The target, archaeal ribonuclease P protein component 4: MSKKRKRRIAKNRIRILFEEAKKAALADELERADRYVELARKIGMKHNVSLPSKYKRRFCKNCYSYLHPGRSCRVRLKDGILVSRCSGCGTINRYGYEDDEKNNQR

The starting design, an 89-residue minibinder: DDFDFEDYEYNKKNIKRIAKFVSKKAIKKAKKKKKKKYYDYYDDEDDYDEEDIEYDLENLIYAAFPKLSKKEKKEAIKQAKEAIKELLQ

Here is the predicted structure of the unmutated complex.
């Protein structure tokens, strides 16, 4: 199997894992949601596939907990920027609704 | 309380503001995707489907109307989704 095909399969697995993480969080199964995030990150590292920024926004930049408003984080909106405070570690995660890769950099 | 900020009044005007905000993002992502068809290779960064819309709406509604009940938040999300569909037709 070529590297190109392996990377494509990995990207599709990552997409599915974030869909499953959302389903788990909506069912109040936050530990399962965290496990899906962990697996998606491991797959990305194994195949040198960077996680798309739209998925990086869905977990805490510090503790990698899945961010579900009202359960694992408290969210607010300030001047068009989503401010998400992780309930587990207290980290403030900020996301603009523009295409801004810097939201997840460290 | 350092994390607190101003609550939005729960009304149709602010629901429509949220819907317009998400609609603009969807249109912007669609334009970027068209520009990339020359490469054929898909980049997930430009994909913005119904699942992505729902994730953004959930966060925005929870942020804008924190005092609504869980059931009222689900209704607000439904109203915002309907408004988005009208804006994107």
């Amino acid at each position: 199997m070529s590297k190109k095909r392996k990377r494509r399969i990995a990207k599709n697995r990552i997409r599915i894992l974030f869909e499953e993480a959302k389903k788990a969080a909506l069912a109040d199964e936050l530990e399962r949601a965290d496990r899906y995030v962990e697996l998606a990150r491991k797959i990305g590292m194994k195949h040198n596939v960077s996680l798309p920024s739209k998925y990086k926004r869905r977990f805490c930049k510090n503790c990698y907990s899945y961010l579900h408003p009202g359960r694992s984080c408290r969210v607010r909106l300030k001047d068009g920027i989503l401010v998400s405070r992780c309930s587990g570690c207290g980290t403030i995660n900020r996301y603009g609704y523009e295409d801004d890769e810097k939201n997840n950099q460290r | 309380d350092d994390f607190d900020f101003e609550d939005y009044e729960y009304n149709k005007k602010n629901i429509k503001r949220i819907a317009k905000f998400v609609s603009k993002k969807a249109i912007k992502k669609a334009k970027k995707k068209k520009k990339k068809k020359y490469y054929d290779y898909y980049d997930d960064e430009d994909d913005y489907d119904e699942e992505d819309i729902e994730y953004d709406l959930e966060n925005l509604i929870y942020a804008a109307f924190p005092k609504l009940s869980k059931k009222e938040k689900k209704e607000a999300i439904k109203q915002a989704k309907e408004a988005i569909k009208e804006l994107l037709q």

Every statement about binding here rests on a calculated assessment of the interface, and the structures, like the outcomes, were computed rather than measured.

The site on the target combined a basic patch, formed by K22, K54, R57 and R58, with a less polar surface around P69, V75, L77, L82 and Y97. The binder's second helix lay across both, offering E51, D52 and E54 to the positive charges and residues 58 to 63 to the other surface. Its first helix and two loops added further contacts.

The mutation Y55Q, in the binder's second helix, was predicted to weaken binding greatly. The tyrosine had rested against target R58 and hydrogen-bonded to the backbone of L67, whereas the glutamine variant could not be placed reliably. Glutamine can also form hydrogen bonds, but probably lacked the reach and flat surface of the ring.

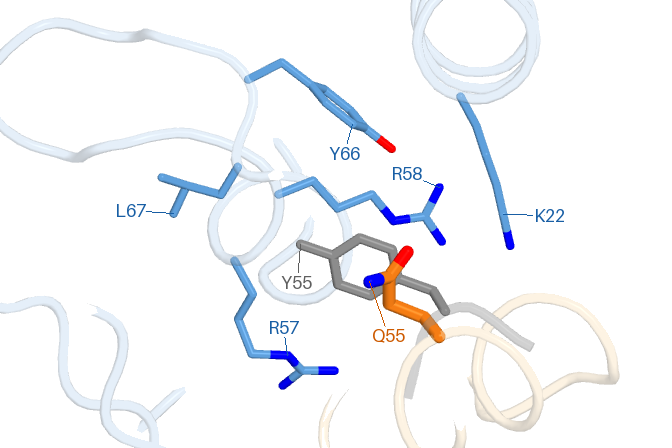
Y55Q beside target R57, R58 and L67, with the old side chain in gray, the new one in orange and target residues in blue. Throughout, dashed lines are the polar contacts of just the one model drawn; the discussion ignores those that don't recur across predictions.

D4L, in the binder's N-terminal loop, was strongly disfavored by the calculation. The aspartate had only grazed target R76, yet with leucine no dependable binding arrangement emerged. The contacts did not explain so large an effect, and the starting design was retained.

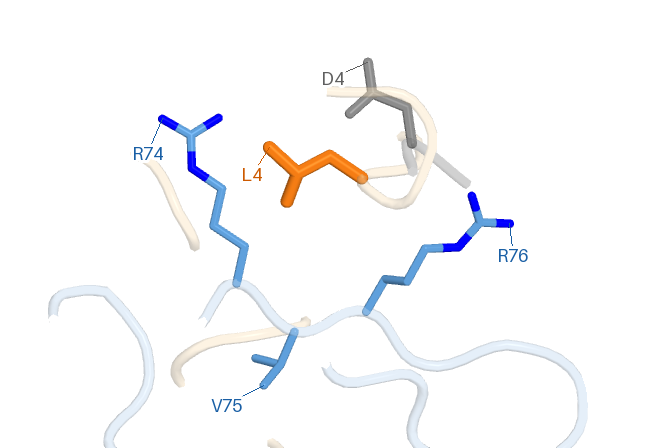
D4L near target R74, V75 and R76.

Together, D2L, E51D and A63V were expected to enhance affinity substantially. Loop position 2 made no lasting contact before or after. In the second helix, the shorter D51 kept the salt bridges to target K22 and R58, though it sat near the like-charged E19. V63 brought more nonpolar bulk against target V75 and R76, but lacked alanine's contact with L77 in this model. Binder Y55 also gained a hydrogen bond to the backbone of target R57. No single mutation could be credited, and all three were carried forward.

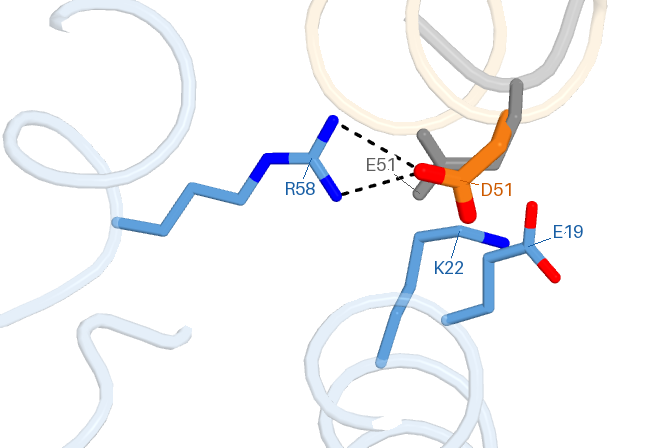
E51D among target E19, K22 and R58.

The variant with Y42A, D51Y and L60A was far inferior by the score to the best design so far, and its position on the target was uncertain. It removed a loop tyrosine hydrogen-bonded to target R8, the acid paired with K22 and R58, and a leucine lying against Y97. Any of these losses could have contributed.

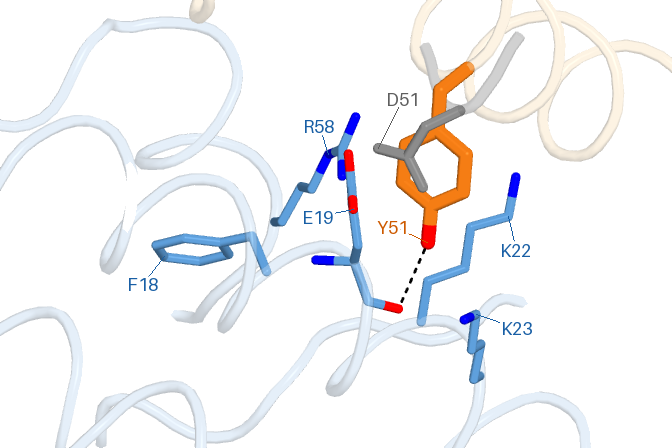
D51Y with target E19, K22, K23 and R58.

F3Y left predicted affinity essentially unchanged. In the best design so far, this loop phenylalanine only brushed target L77 and G80, and tyrosine likewise skimmed L77, so the added hydroxyl seemed to have little to do. The mutation was not kept.

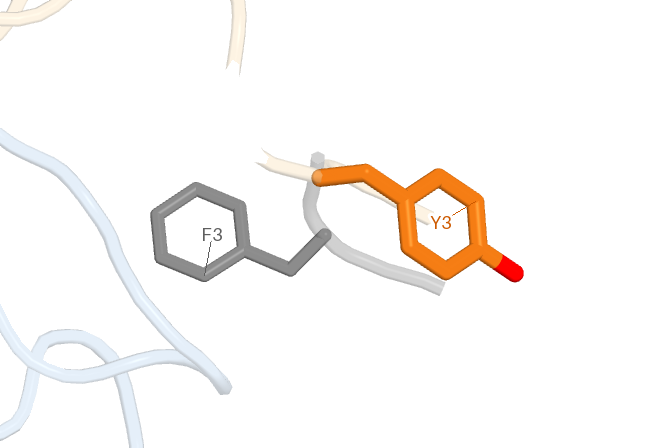
F3Y, with the earlier binder superimposed on the new model.

K28R, in the first helix, was neither favored nor disfavored by the calculation. Lysine had made glancing contact with target D100, and arginine preserved the charge without finding a steady partner. Lysine stayed.

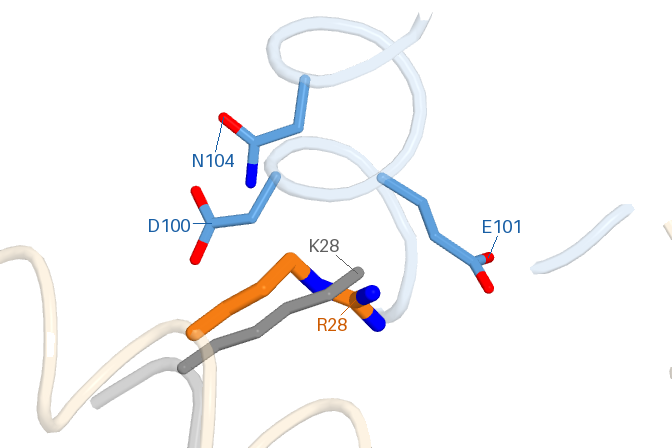
K28R near target D100, E101 and N104.

E58L, in the second helix, was predicted to stabilize the complex. Glutamate had lain against target K22 and L26 without forming a salt bridge, while leucine settled against H68 and P69. A nonpolar side chain plausibly suited those rings, and no ion pair had to be sacrificed. Among other adjustments, binder K25 gained a hydrogen bond to target Y95, and binder Y55 lost its bond to the target R57 backbone. This variant became the best design so far.

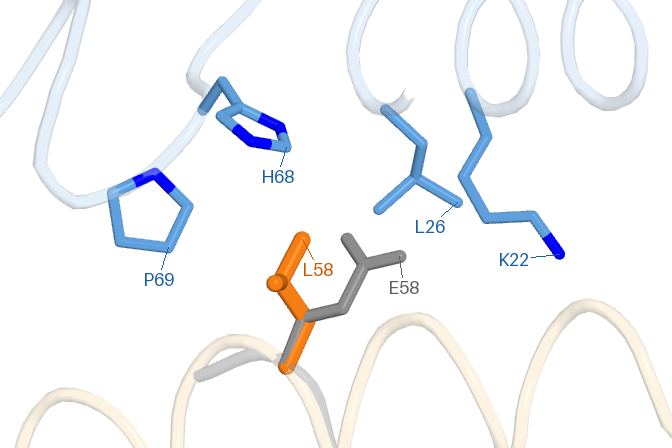
E58L with target K22, L26, H68 and P69.

Combining V22I, N59T and Y62N made no appreciable difference to predicted binding. Position 22 remained without a steady partner. Threonine at 59 kept asparagine's contact with target L82 but lost P69. At 62, asparagine gave up tyrosine's contact with target G70, yet still touched P69 and hydrogen-bonded to its backbone. Binder Y55 also reached that proline, so gains and losses may have balanced. None of the three was adopted.

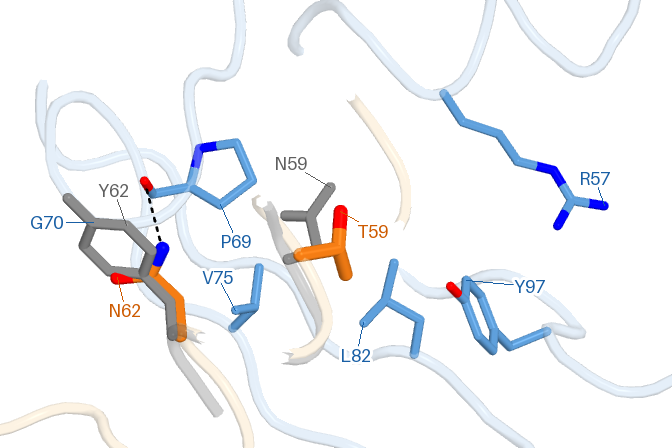
N59T and Y62N near target P69, G70 and L82.

On its own, N59T was expected to reduce affinity. Threonine again touched target L82 but not P69. The binder shifted, losing the salt bridge from its D56 to target R57 and the hydrogen bond from its K25 to target Y95. A side chain that branches next to the backbone may fit this spot poorly, a cost that the accompanying mutations had perhaps offset in the previous variant.

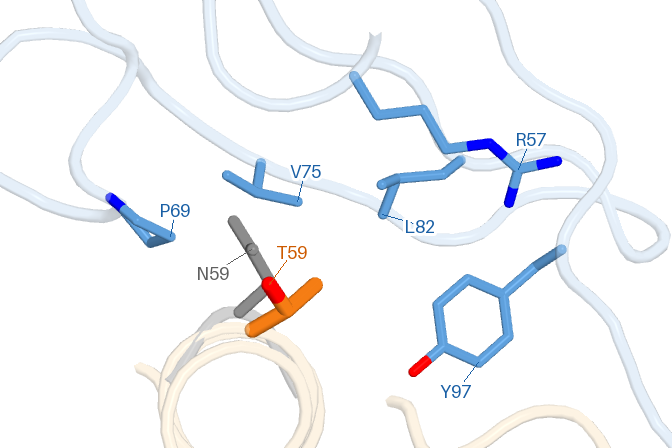
N59T amid target R57, P69 and L82.

K28R, tried again with L58 now present, had a neutral predicted effect. Arginine formed a hydrogen bond to the backbone of target Y97, where lysine had made no persistent contact. Such a bond may only replace one made with water, and the mutation was again left out.

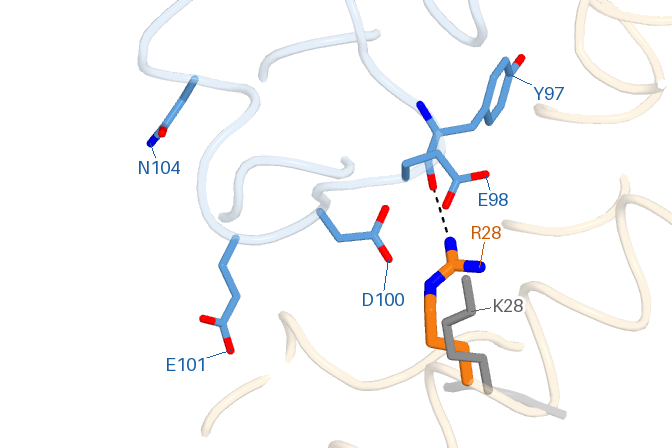
K28R alongside target Y97, E98 and D100.

D47A, in the loop before the second helix, was about level by the score and was not retained. The hydrogen bond to target K54 came from this residue's backbone, so alanine made it too, which probably explained why the acidic side chain was dispensable.

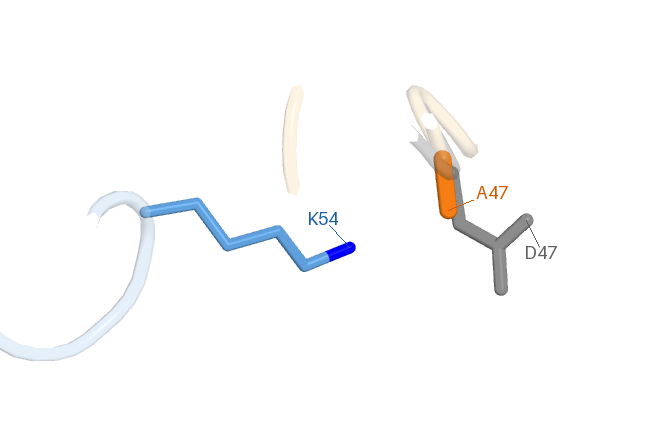
D47A next to target K54.

With Y55D, the complex was predicted to be severely destabilized. Tyrosine had lain along target R57 and R58 while bonding to the L67 backbone, and aspartate yielded no trustworthy docked structure. An acid might look attractive beside two arginines, but this result and Y55Q both suggested that the position needed tyrosine's size and shape.

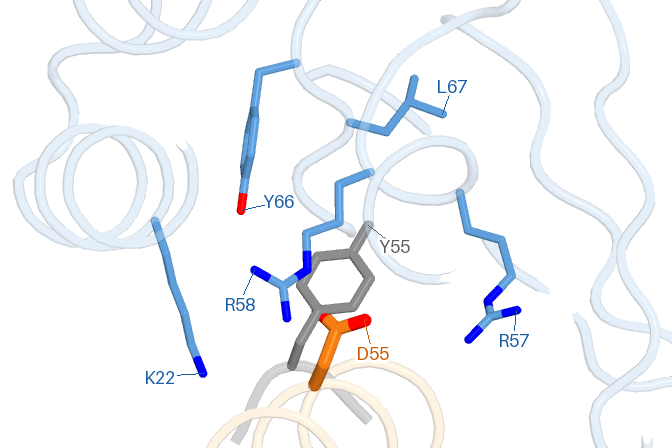
Y55D beside target R57, R58 and L67.

The combination of F21H, K28R and N59T was disfavored by the calculation. Histidine kept phenylalanine's contact with target Y97, and arginine gained salt bridges to E98 and D100, but threonine once more lost P69. The result was consistent with N59T alone, although a contribution from the other mutations could not be excluded.

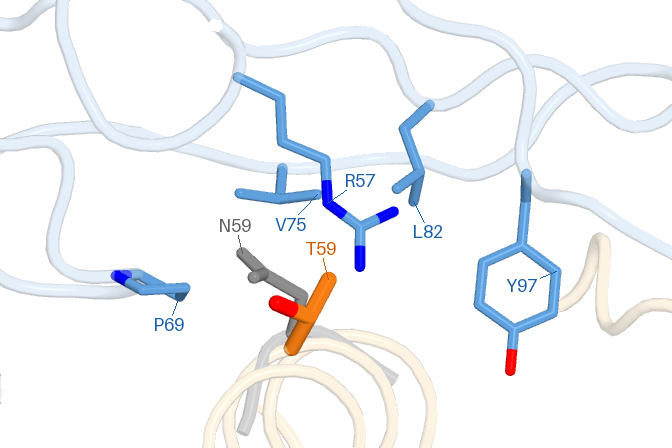
N59T with target P69, V75, L82 and Y97.

Introducing K32H, D49N and D51W was expected to reduce affinity sharply. Position 32 had no steady contact either way, and N49 removed a negative charge near target E19. Tryptophan lay against target K22 and K23 but could not replace aspartate's salt bridges to K22 and R58. Binder D47 and D52 also lost their links to target K54. As in the variant containing D51Y, losing the acid was a likely cause, though neither variant isolated it.

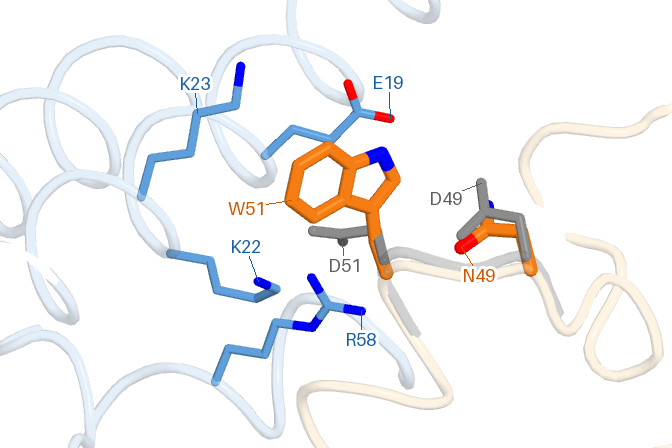
D51W and D49N near target E19, K22, K23 and R58.

V22I alone did not noticeably alter predicted binding and was set aside. Neither valine nor the slightly larger isoleucine engaged the target steadily from this position in the first helix.

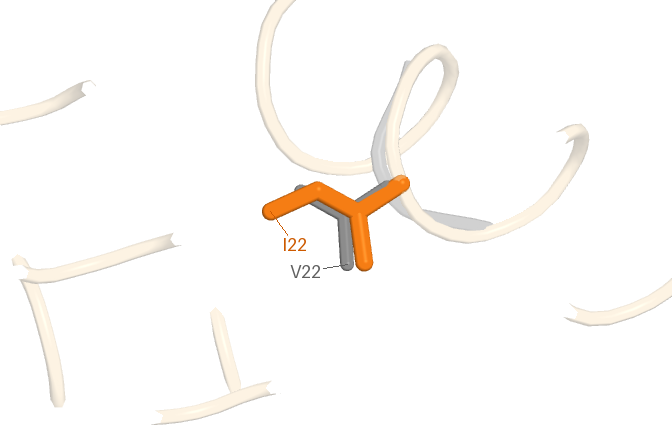
V22I in the binder's first helix.

The variant carrying L58E, N59V and V63A was predicted to weaken binding. Positions 58 and 59 kept their respective contacts with target H68 and L82, but both lost P69. Valine 63 had by now been touching target V75, R76 and L77, and alanine no longer reached V75. Thinner coverage of this nonpolar surface was a plausible explanation, with the individual shares unresolved.

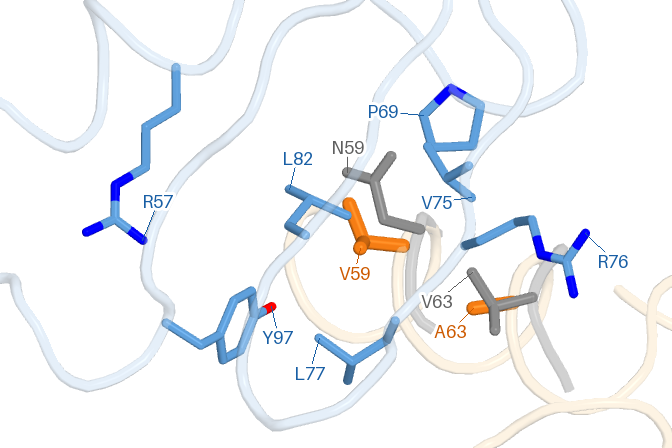
N59V and V63A with target P69, V75, R76, L77 and L82.

E54L, in the second helix, was markedly inferior by the score. Glutamate had formed a salt bridge with target K22, and the leucine variant had no well-defined placement. The same substitution had been favored one turn along at position 58, but here it removed a paired charge, which probably accounted for the contrast.

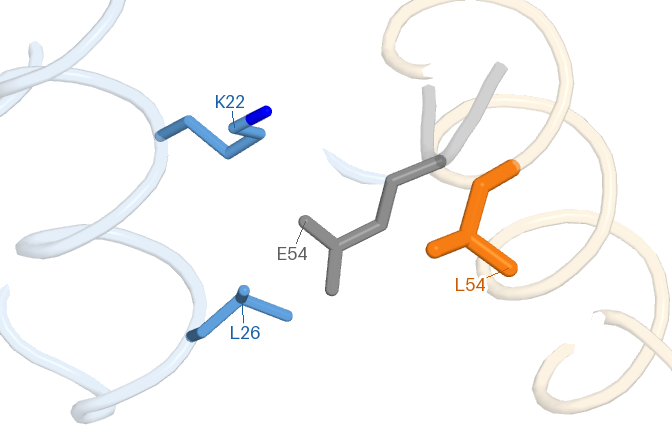
E54L beside target K22 and L26.

The best design overall carried D2L, E51D, E58L and A63V, had a confidently modelled interface, and was predicted to bind far more strongly than the start: DLFDFEDYEYNKKNIKRIAKFVSKKAIKKAKKKKKKKYYDYYDDEDDYDEDDIEYDLLNLIYVAFPKLSKKEKKEAIKQAKEAIKELLQ

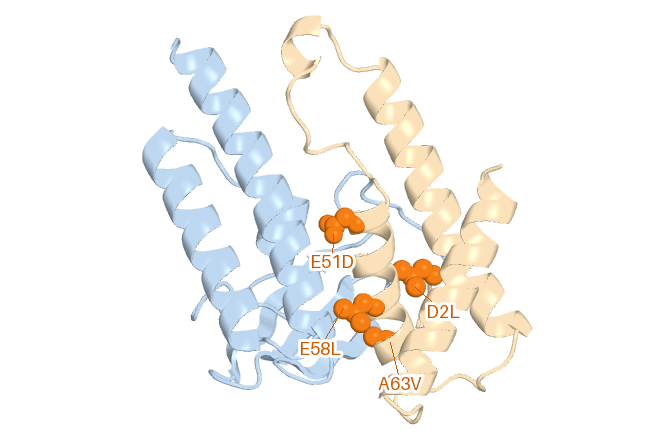
The final complex, with the target in pale blue, the binder in pale orange and the side chains that differ from the start as orange spheres.

For this target, the predictions favored a binder helix that was acidic at one end and less polar at the other. Binder D51, D52 and E54 supplied carboxylates to target K22, K54 and R58, and binder D56 paired with target R57. Position 55 favored tyrosine, which could lie along the target's arginines and reach the L67 backbone. Farther on, the preferred binder residues were leucine at 58 against target H68 and P69, and asparagine at 59 touching both P69 and L82. Valine at 63 covered the target's V75 to L77 strand, although its benefit was never tested alone.

Conservative mutations at binder positions 3, 22 and 28, and alanine at 47, made little computed difference. The predictions argued against smaller polar residues at 55, leucine at 54 or 4, and, less certainly, bulky aromatics at 51. They also cautioned against threonine or valine at 59, and more generally against giving up contact with target P69 without replacing it.